# Reading a nanobody's interface with YtxJ

An arginine, long and positively charged, projects from a helix of YtxJ, a redox-active protein of the bacillithiol system from Bacteroidota. That helix and the nearby strands and loops form the site for our binder, a nanobody. The structures here are computed, and every effect on binding comes from a calculated rating of the interface, not from an experiment.

Target: MDFFDFSPSISLEDIEKRSEKRRQIILKHSTRCIISSMALRNLTQCDAEADCWVLDLLNHRELSNEISVRYQITHQSPQIILLHHGEVQLSASHEQITCELLTKDYGQ

Starting nanobody: QVQLQESGGGLVQAGGSLRLSCAVSGITVSKYVNYWYRQAPGKQRELVAIIIGEKLRFYADSAKGRFTISRDNTKNTVYLQMDNLKPEDTAVYYCNAVRNPGDYWGQGTQVTVSS

Backbone model:
Amino acid sequence: MDFFDFSPSISLEDIEKRSEKRRQIILKHSTRCIISSMALRNLTQCDAEADCWVLDLLNHRELSNEISVRYQITHQSPQIILLHHGEVQLSASHEQITCELLTKDYGQ
Amino acid sequence: QVQLQESGGGLVQAGGSLRLSCAVSGITVSKYVNYWYRQAPGKQRELVAIIIGEKLRFYADSAKGRFTISRDNTKNTVYLQMDNLKPEDTAVYYCNAVRNPGDYWGQGTQVTVSS
Repeated sequence: MDFFDFSPSISLEDIEKRSEKRRQIILKHSTRCIISSMALRNLTQCDAEADCWVLDLLNHRELSNEISVRYQITHQSPQIILLHHGEVQLSASHEQITCELLTKDYGQ
Repeated sequence: QVQLQESGGGLVQAGGSLRLSCAVSGITVSKYVNYWYRQAPGKQRELVAIIIGEKLRFYADSAKGRFTISRDNTKNTVYLQMDNLKPEDTAVYYCNAVRNPGDYWGQGTQVTVSS
């Protein structure tokens, strides 16, 4: 799995378009939450075919709110949102963020 | 062969500064999520800082405002600038680079902060 910073240089529309070819994950991350750091660590070790866009919640409150409104998903920290073919396939928060959730459609 | 080599540790007075370097060979370090950890005697290893991509940086509360993680891609090297050091910062500092299946660690560098 490849990791990128979710910065203003990329839009949600761009991520949705990229999800036509390869699964895209948005990870809402906070440096003030040990559960968030553990979730990031676990995902960096995950053997899943996806791109992961890490959103710094402390510096990007507006983008976090836009994500919640756009996808109709109540904000949590940490939280993942998986996109494929322009559609949300799953979301998970806190300790429910596991590698197993990301590998269900990956290689049998 | 992948190697991570920390340097720049040592003894420093409280309030002082150190810059740690992690020189990396065998991988392109910018393609990895880069971490600094530390471990004090009798304590569990703890996260200090993370750098992802070009600009995304995260810090543990104990490091925020005092420490800065950075990377020089032309030197394939990760840095930790440590300012306003305190005795509680005394630990072995480790660099770590992670991108599945790779999870690579350095040997560590000792930082000792005296009163």

Numbering runs sequentially along each chain, without an antibody scheme. The arginine is the target's Arg41. Changes are always in the nanobody, and each mutant is built on, and compared with, the best design so far.

## L56M

Leu56, in CDR2, rests against the target's Asp5 and Val54. Can methionine take its place? The change is predicted to be damaging. The mutant has no reliable placement on the target, perhaps because a flexible, unbranched chain fills this spot less snugly.

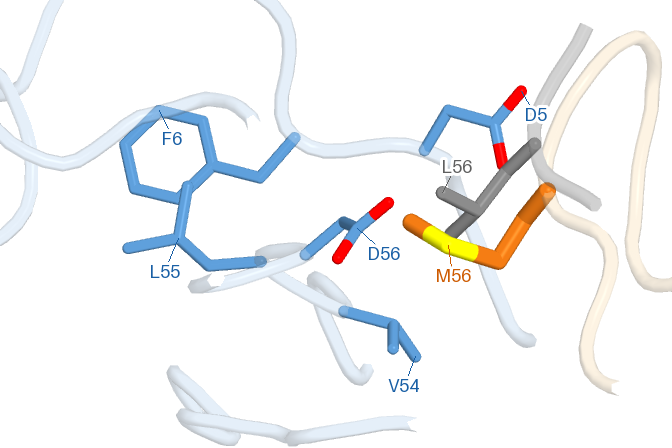
L56M beside the target's Asp5 and Val54, with the old side chain gray, the new one orange and target residues blue. Throughout, dashed lines are the polar contacts of just the one model drawn; the text counts only contacts that most of the models share.

## I52H

What about histidine for CDR2's Ile52, which nestles among the target's Phe3, Phe4, Leu40 and Val54? Here the prediction is a damaging effect. No dependable complex emerges, and a polar ring probably suits these oily neighbours poorly.

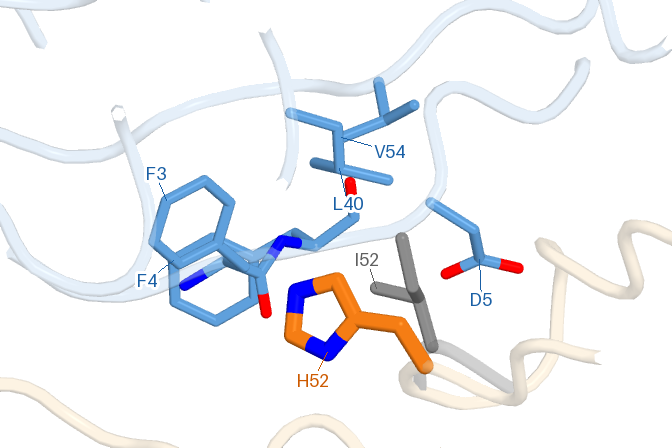
I52H, laid onto the earlier design's pose, near the target's Phe3, Phe4, Leu40 and Val54.

## V33G and L56E

Val33, in CDR1, touches the target's Phe3 and Thr44, while Leu56 covers Asp5 and Val54. What do glycine and glutamate do there? Together they are predicted to be damaging, and the binding mode becomes uncertain. Either lost packing at 33 or an acid beside the target's Asp5 could be responsible.

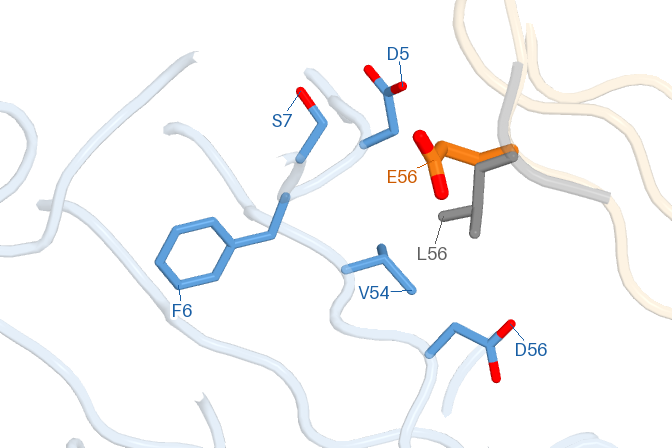
L56E, laid onto the earlier design's pose, near the target's Asp5, Val54 and Asp56.

## P101R

Pro101, in CDR3, has no consistent contact with the target. How does arginine compare? It is predicted to be advantageous, and we keep it. Arg101 lies against the target's Asp47 and forms a salt bridge with it, the likely source of the gain. The binder's Asn100 also gives up packing on Gln45 and gains a hydrogen bond to the backbone of Met1.

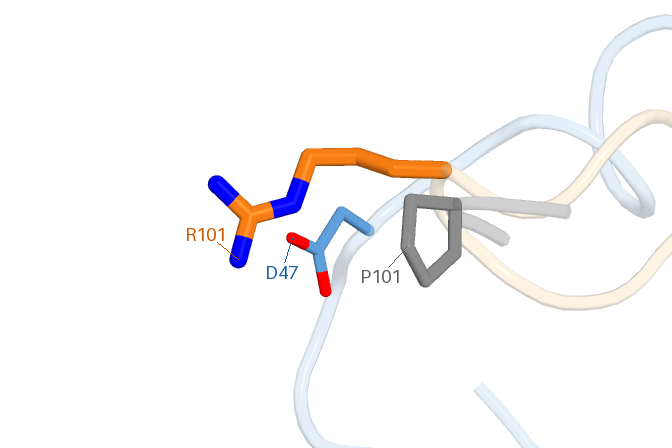
P101R with the target's Asp47.

## V98F

Val98, in CDR3, now leans on the target's Thr44 and Gln45. What if it becomes phenylalanine? The mutant is predicted to be severely damaging. It finds no convincing position, which suggests too little room for a ring against the helix.

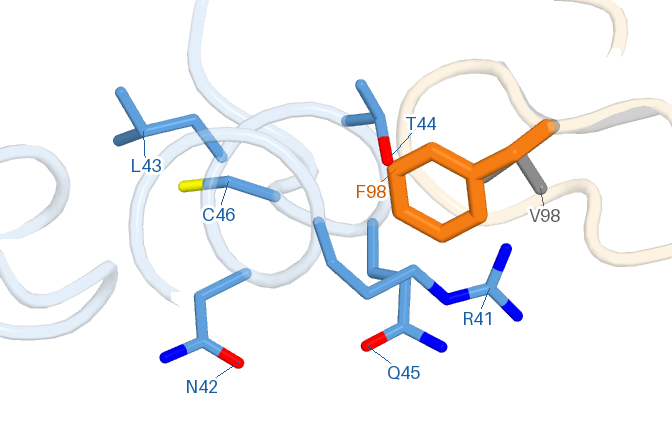
V98F, laid onto the earlier design's pose, near the target's Thr44 and Gln45.

## V33I

Isoleucine adds just one carbon to Val33, which sits on the target's Phe3 and Thr44. Does that matter? Even this is predicted to be highly damaging. The complex cannot be modelled reliably, so we can only suspect that valine already fills the space.

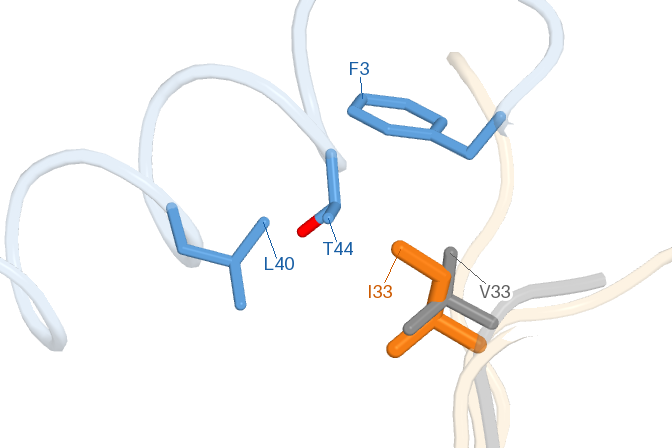
V33I near the target's Phe3, Leu40 and Thr44.

## Y35M

CDR1's Tyr35 lies along the target's Arg41 and, in the best design so far, hydrogen-bonds to Thr44. Can methionine stand in? The predicted effect is strongly damaging, with no settled arrangement of the two proteins. Methionine offers neither a flat ring for the arginine nor a hydroxyl, and both may matter.

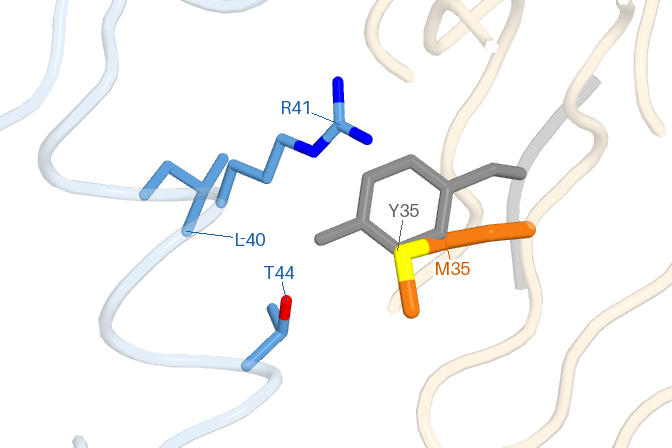
Y35M near the target's Leu40, Arg41 and Thr44.

## R101F

Arg101 both packs and pairs with the target's Asp47. How does phenylalanine fare there? It is predicted to be damaging. The ring still rests on Asp47, but the salt bridge is gone, which points to charge as arginine's useful feature.

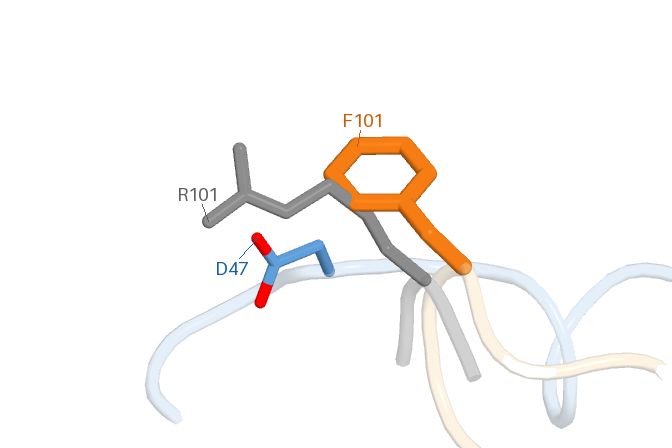
R101F with the target's Asp47.

## Y35G and Y59W

Tyr35 engages the target's Arg41 and Thr44, whereas CDR2's Tyr59 only grazes Thr31. What follows from shrinking the first and enlarging the second? The pair is predicted to be very damaging, and its placement is unresolved. Losing Tyr35 is a plausible cause, though Trp59 is never tested alone.

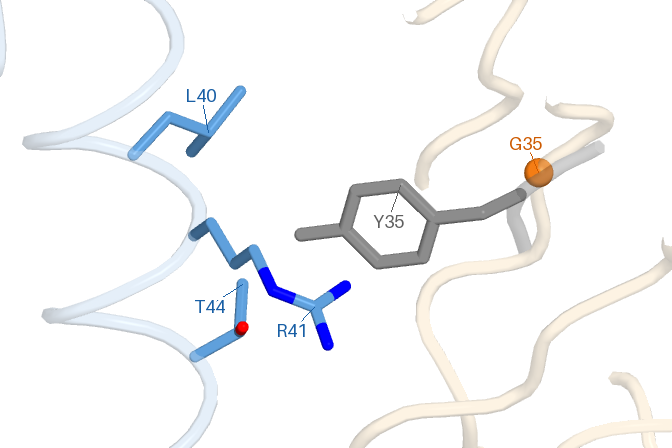
Y35G near the target's Leu40, Arg41 and Thr44.

## Y35W and V98Q

Both positions face the target's helix, Tyr35 at Arg41 and Thr44, and Val98 at Thr44 and Gln45. Will tryptophan and glutamine serve? They are predicted to be severely damaging. Without a trustworthy structure, we cannot separate a bulkier ring from a longer, polar side chain.

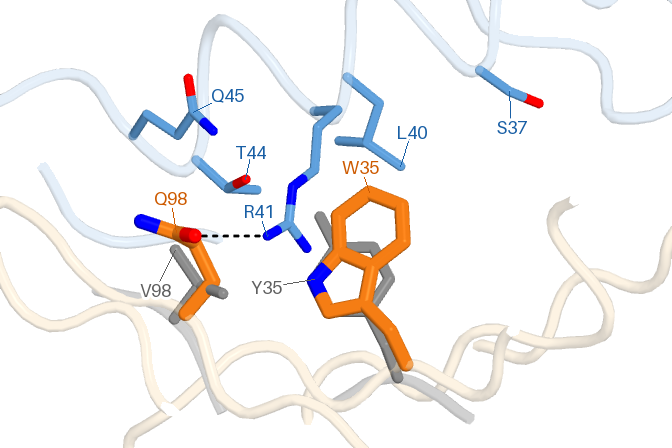
Y35W and V98Q near the target's Arg41, Thr44 and Gln45.

## N96S and D103T

In CDR3, Asn96 hydrogen-bonds to the target's Arg41, while Asp103 forms a salt bridge with it and a hydrogen bond with Gln45. What happens with serine and threonine? A heavily damaging effect is predicted, and no clear complex forms in the model. Arg41 may be left short of polar partners.

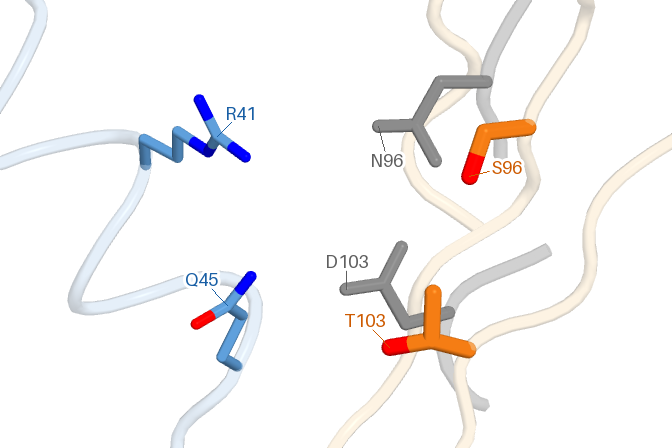
N96S and D103T with the target's Arg41 and Gln45.

## I50F and R99A

CDR2's Ile50 brushes the target's Leu40, and CDR3's Arg99 forms a salt bridge with Asp2. What do phenylalanine and alanine make of these sites? The combination is predicted to be very damaging, leaving the docking in doubt. Alanine cannot pair with Asp2, but crowding by the new ring could also contribute.

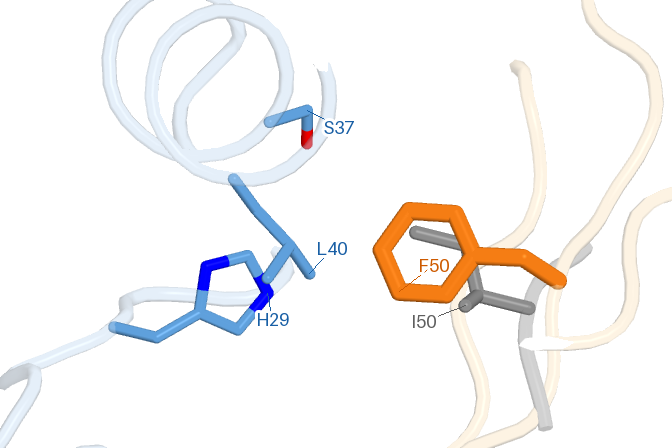
I50F near the target's His29, Ser37 and Leu40.

## N96T and D103T

Suppose threonine replaces both Asn96, a partner of the target's Arg41, and Asp103, a partner of Arg41 and Gln45. Does the branched side chain at 96 make a difference? This mutant too is predicted to be severely damaging, with no credible binding mode. Again, short neutral side chains may serve the arginine poorly.

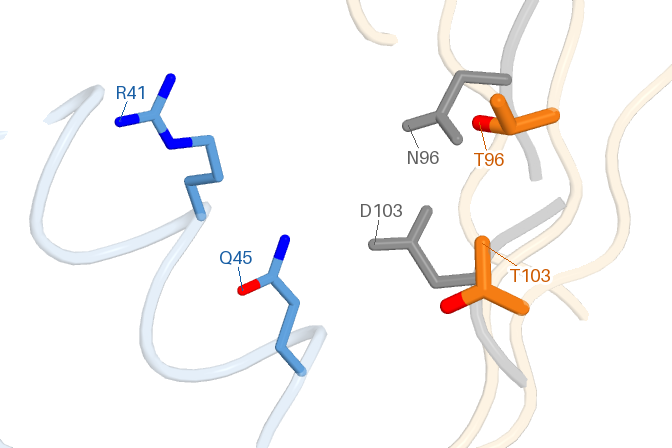
N96T and D103T with the target's Arg41 and Gln45.

## L56R

Leu56 sits on the target's Val54 and acidic Asp5. What does a positive charge do here? Arginine is predicted to be strongly damaging. No reliable structure shows it pairing with Asp5. Alongside methionine and glutamate, this suggests that leucine's compact, nonpolar shape matters more than charge.

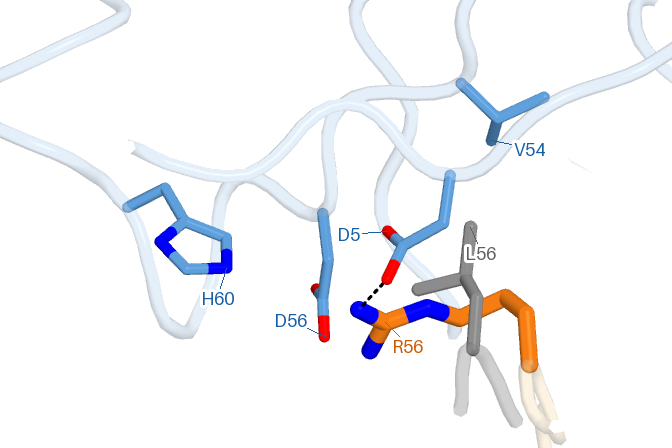
L56R near the target's Asp5, Val54, Asp56 and His60.

## F58E and V98I

CDR2's Phe58 spans the target's His29, Thr31, Val54 and Asp56, and Val98 touches Thr44 and Gln45. How do glutamate and isoleucine compare? Jointly, they are predicted to be damaging.

Ile98 keeps valine's contacts. Glu58 hydrogen-bonds to His29 and Ser37 and still touches Thr31, but leaves Val54 and Asp56. The binder's Leu56 slips off the target's Asp5, which gains backbone hydrogen bonds from the binder's Glu54 and Lys55, while Asn100 packs against the target's Met1. The new bonds seemingly fail to repay the lost packing, though neither change is isolated.

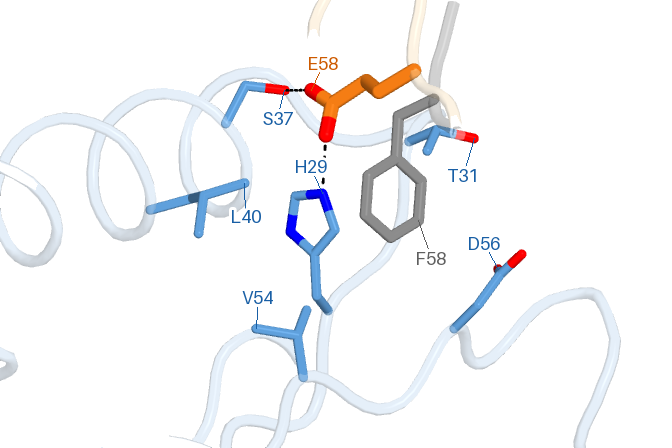
F58E near the target's His29, Thr31, Ser37, Val54 and Asp56.

## N96D and N100G

Asn96 hydrogen-bonds to the target's Arg41. Asn100 touches Asp47, bonds to the backbone of Met1, and shares a backbone-to-backbone hydrogen bond with Thr44. What do aspartate and glycine bring? The pair is predicted to be advantageous, and both are carried forward.

Asp96 makes a salt bridge with Arg41, while Gly100 retains only the backbone bond to Thr44. Better charge pairing may help, as may glycine's backbone freedom, and we cannot divide the credit.

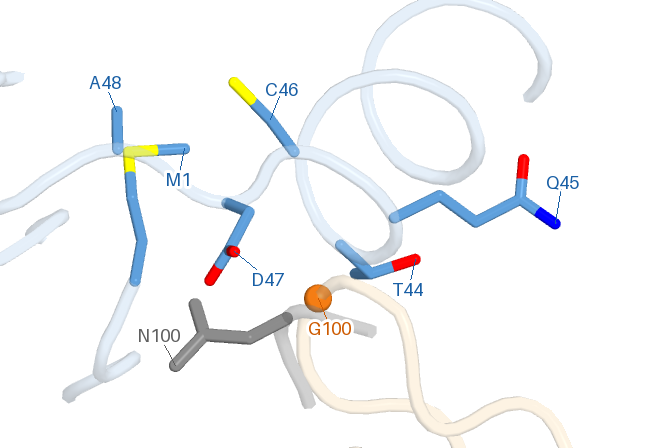
N100G near the target's Met1, Thr44 and Asp47.

## V98S and G100K

Val98 covers the target's Thr44 and Gln45, and Gly100 holds the backbone of Thr44. Can serine and lysine do these jobs? The prediction is a severely damaging effect, with no firm placement. Serine offers less nonpolar surface and lysine may crowd the loop, so either could be the cause.

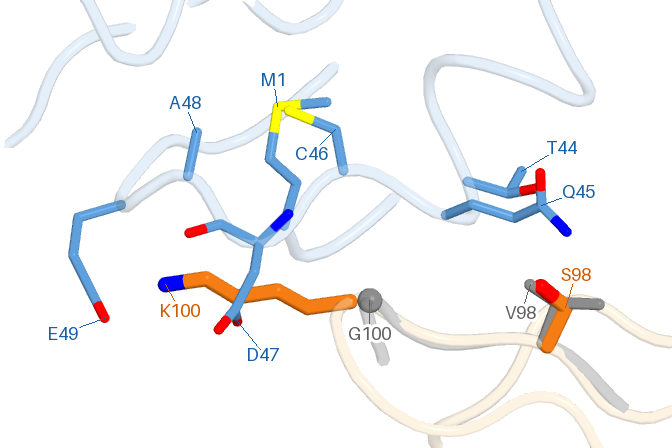
V98S and G100K, laid onto the earlier design's pose, near the target's Thr44, Gln45 and Asp47.

## D103L

Asp103 still has its salt bridge to the target's Arg41 and its hydrogen bond to Gln45. What if it becomes leucine? The change is predicted to be advantageous, and it stays.

Leu103 only skims those residues, and the binder's Tyr35 loses its hydrogen bond to Thr44, so the contacts do not explain the gain. Perhaps Asp96 makes a second acid unnecessary; the earlier mutants with Thr103 had no acid at either position.

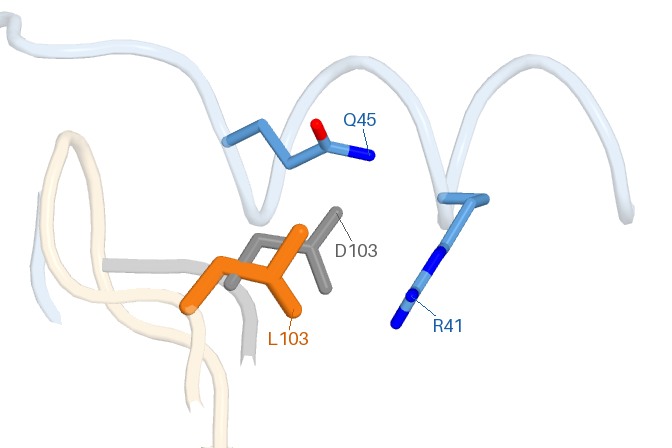
D103L with the target's Arg41 and Gln45.

## G100M

Gly100 meets the target's Thr44 through backbone alone. What does adding a methionine side chain do? It is predicted to be highly damaging, and the modelled complex becomes unreliable. Since asparagine fitted earlier, a side chain is possible here, but long ones such as methionine and lysine may disturb the loop.

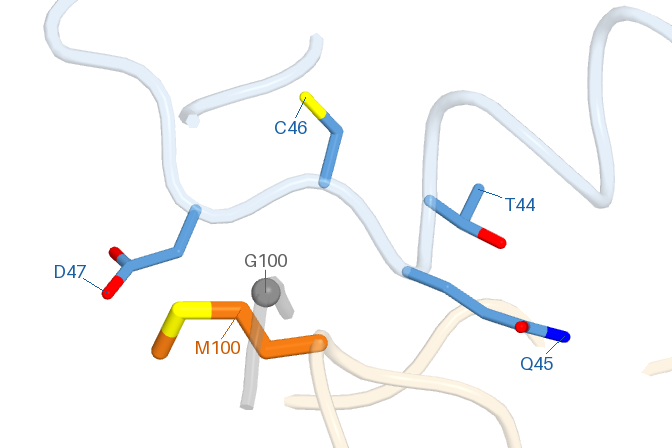
G100M near the target's Thr44, Gln45, Cys46 and Asp47.

## What the target asks of a binder

The best design overall carries N96D, N100G, P101R and D103L, all in CDR3. Its predicted binding is far better than that of the start, although the modelled interface is only moderately confident.

Final nanobody: QVQLQESGGGLVQAGGSLRLSCAVSGITVSKYVNYWYRQAPGKQRELVAIIIGEKLRFYADSAKGRFTISRDNTKNTVYLQMDNLKPEDTAVYYCDAVRGRGLYWGQGTQVTVSS

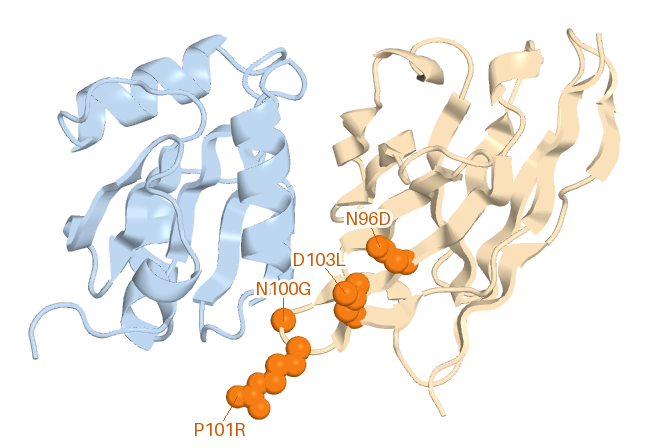
The final complex, with the target pale blue, the binder pale orange and side chains that differ from the start as orange spheres.

The predictions favor closely fitted packing. The binder's Ile52, Leu56 and Phe58 surround the target's Val54, with Ile52 also reaching Phe3, Phe4 and Leu40. Small, branched valines at 33 and 98 rest on the target's Thr44, whose backbone bonds to Gly100.

They also favor well-placed charges. The target's Arg41 takes an acid at 96, together with the ring of Tyr35 and packing and a hydrogen bond from the framework's Tyr37. Arginines at 99 and 101 meet the target's Asp2 and Asp47. With Asp96 present, leucine is preferred to another acid at 103.

The models argue against extra bulk at 33 and 98, polar or charged replacements at 52, 56 and 58, removing Tyr35, long side chains at 100, and small hydroxyl residues at both 96 and 103. Warnings drawn only from paired changes, such as that for 58, are the least certain.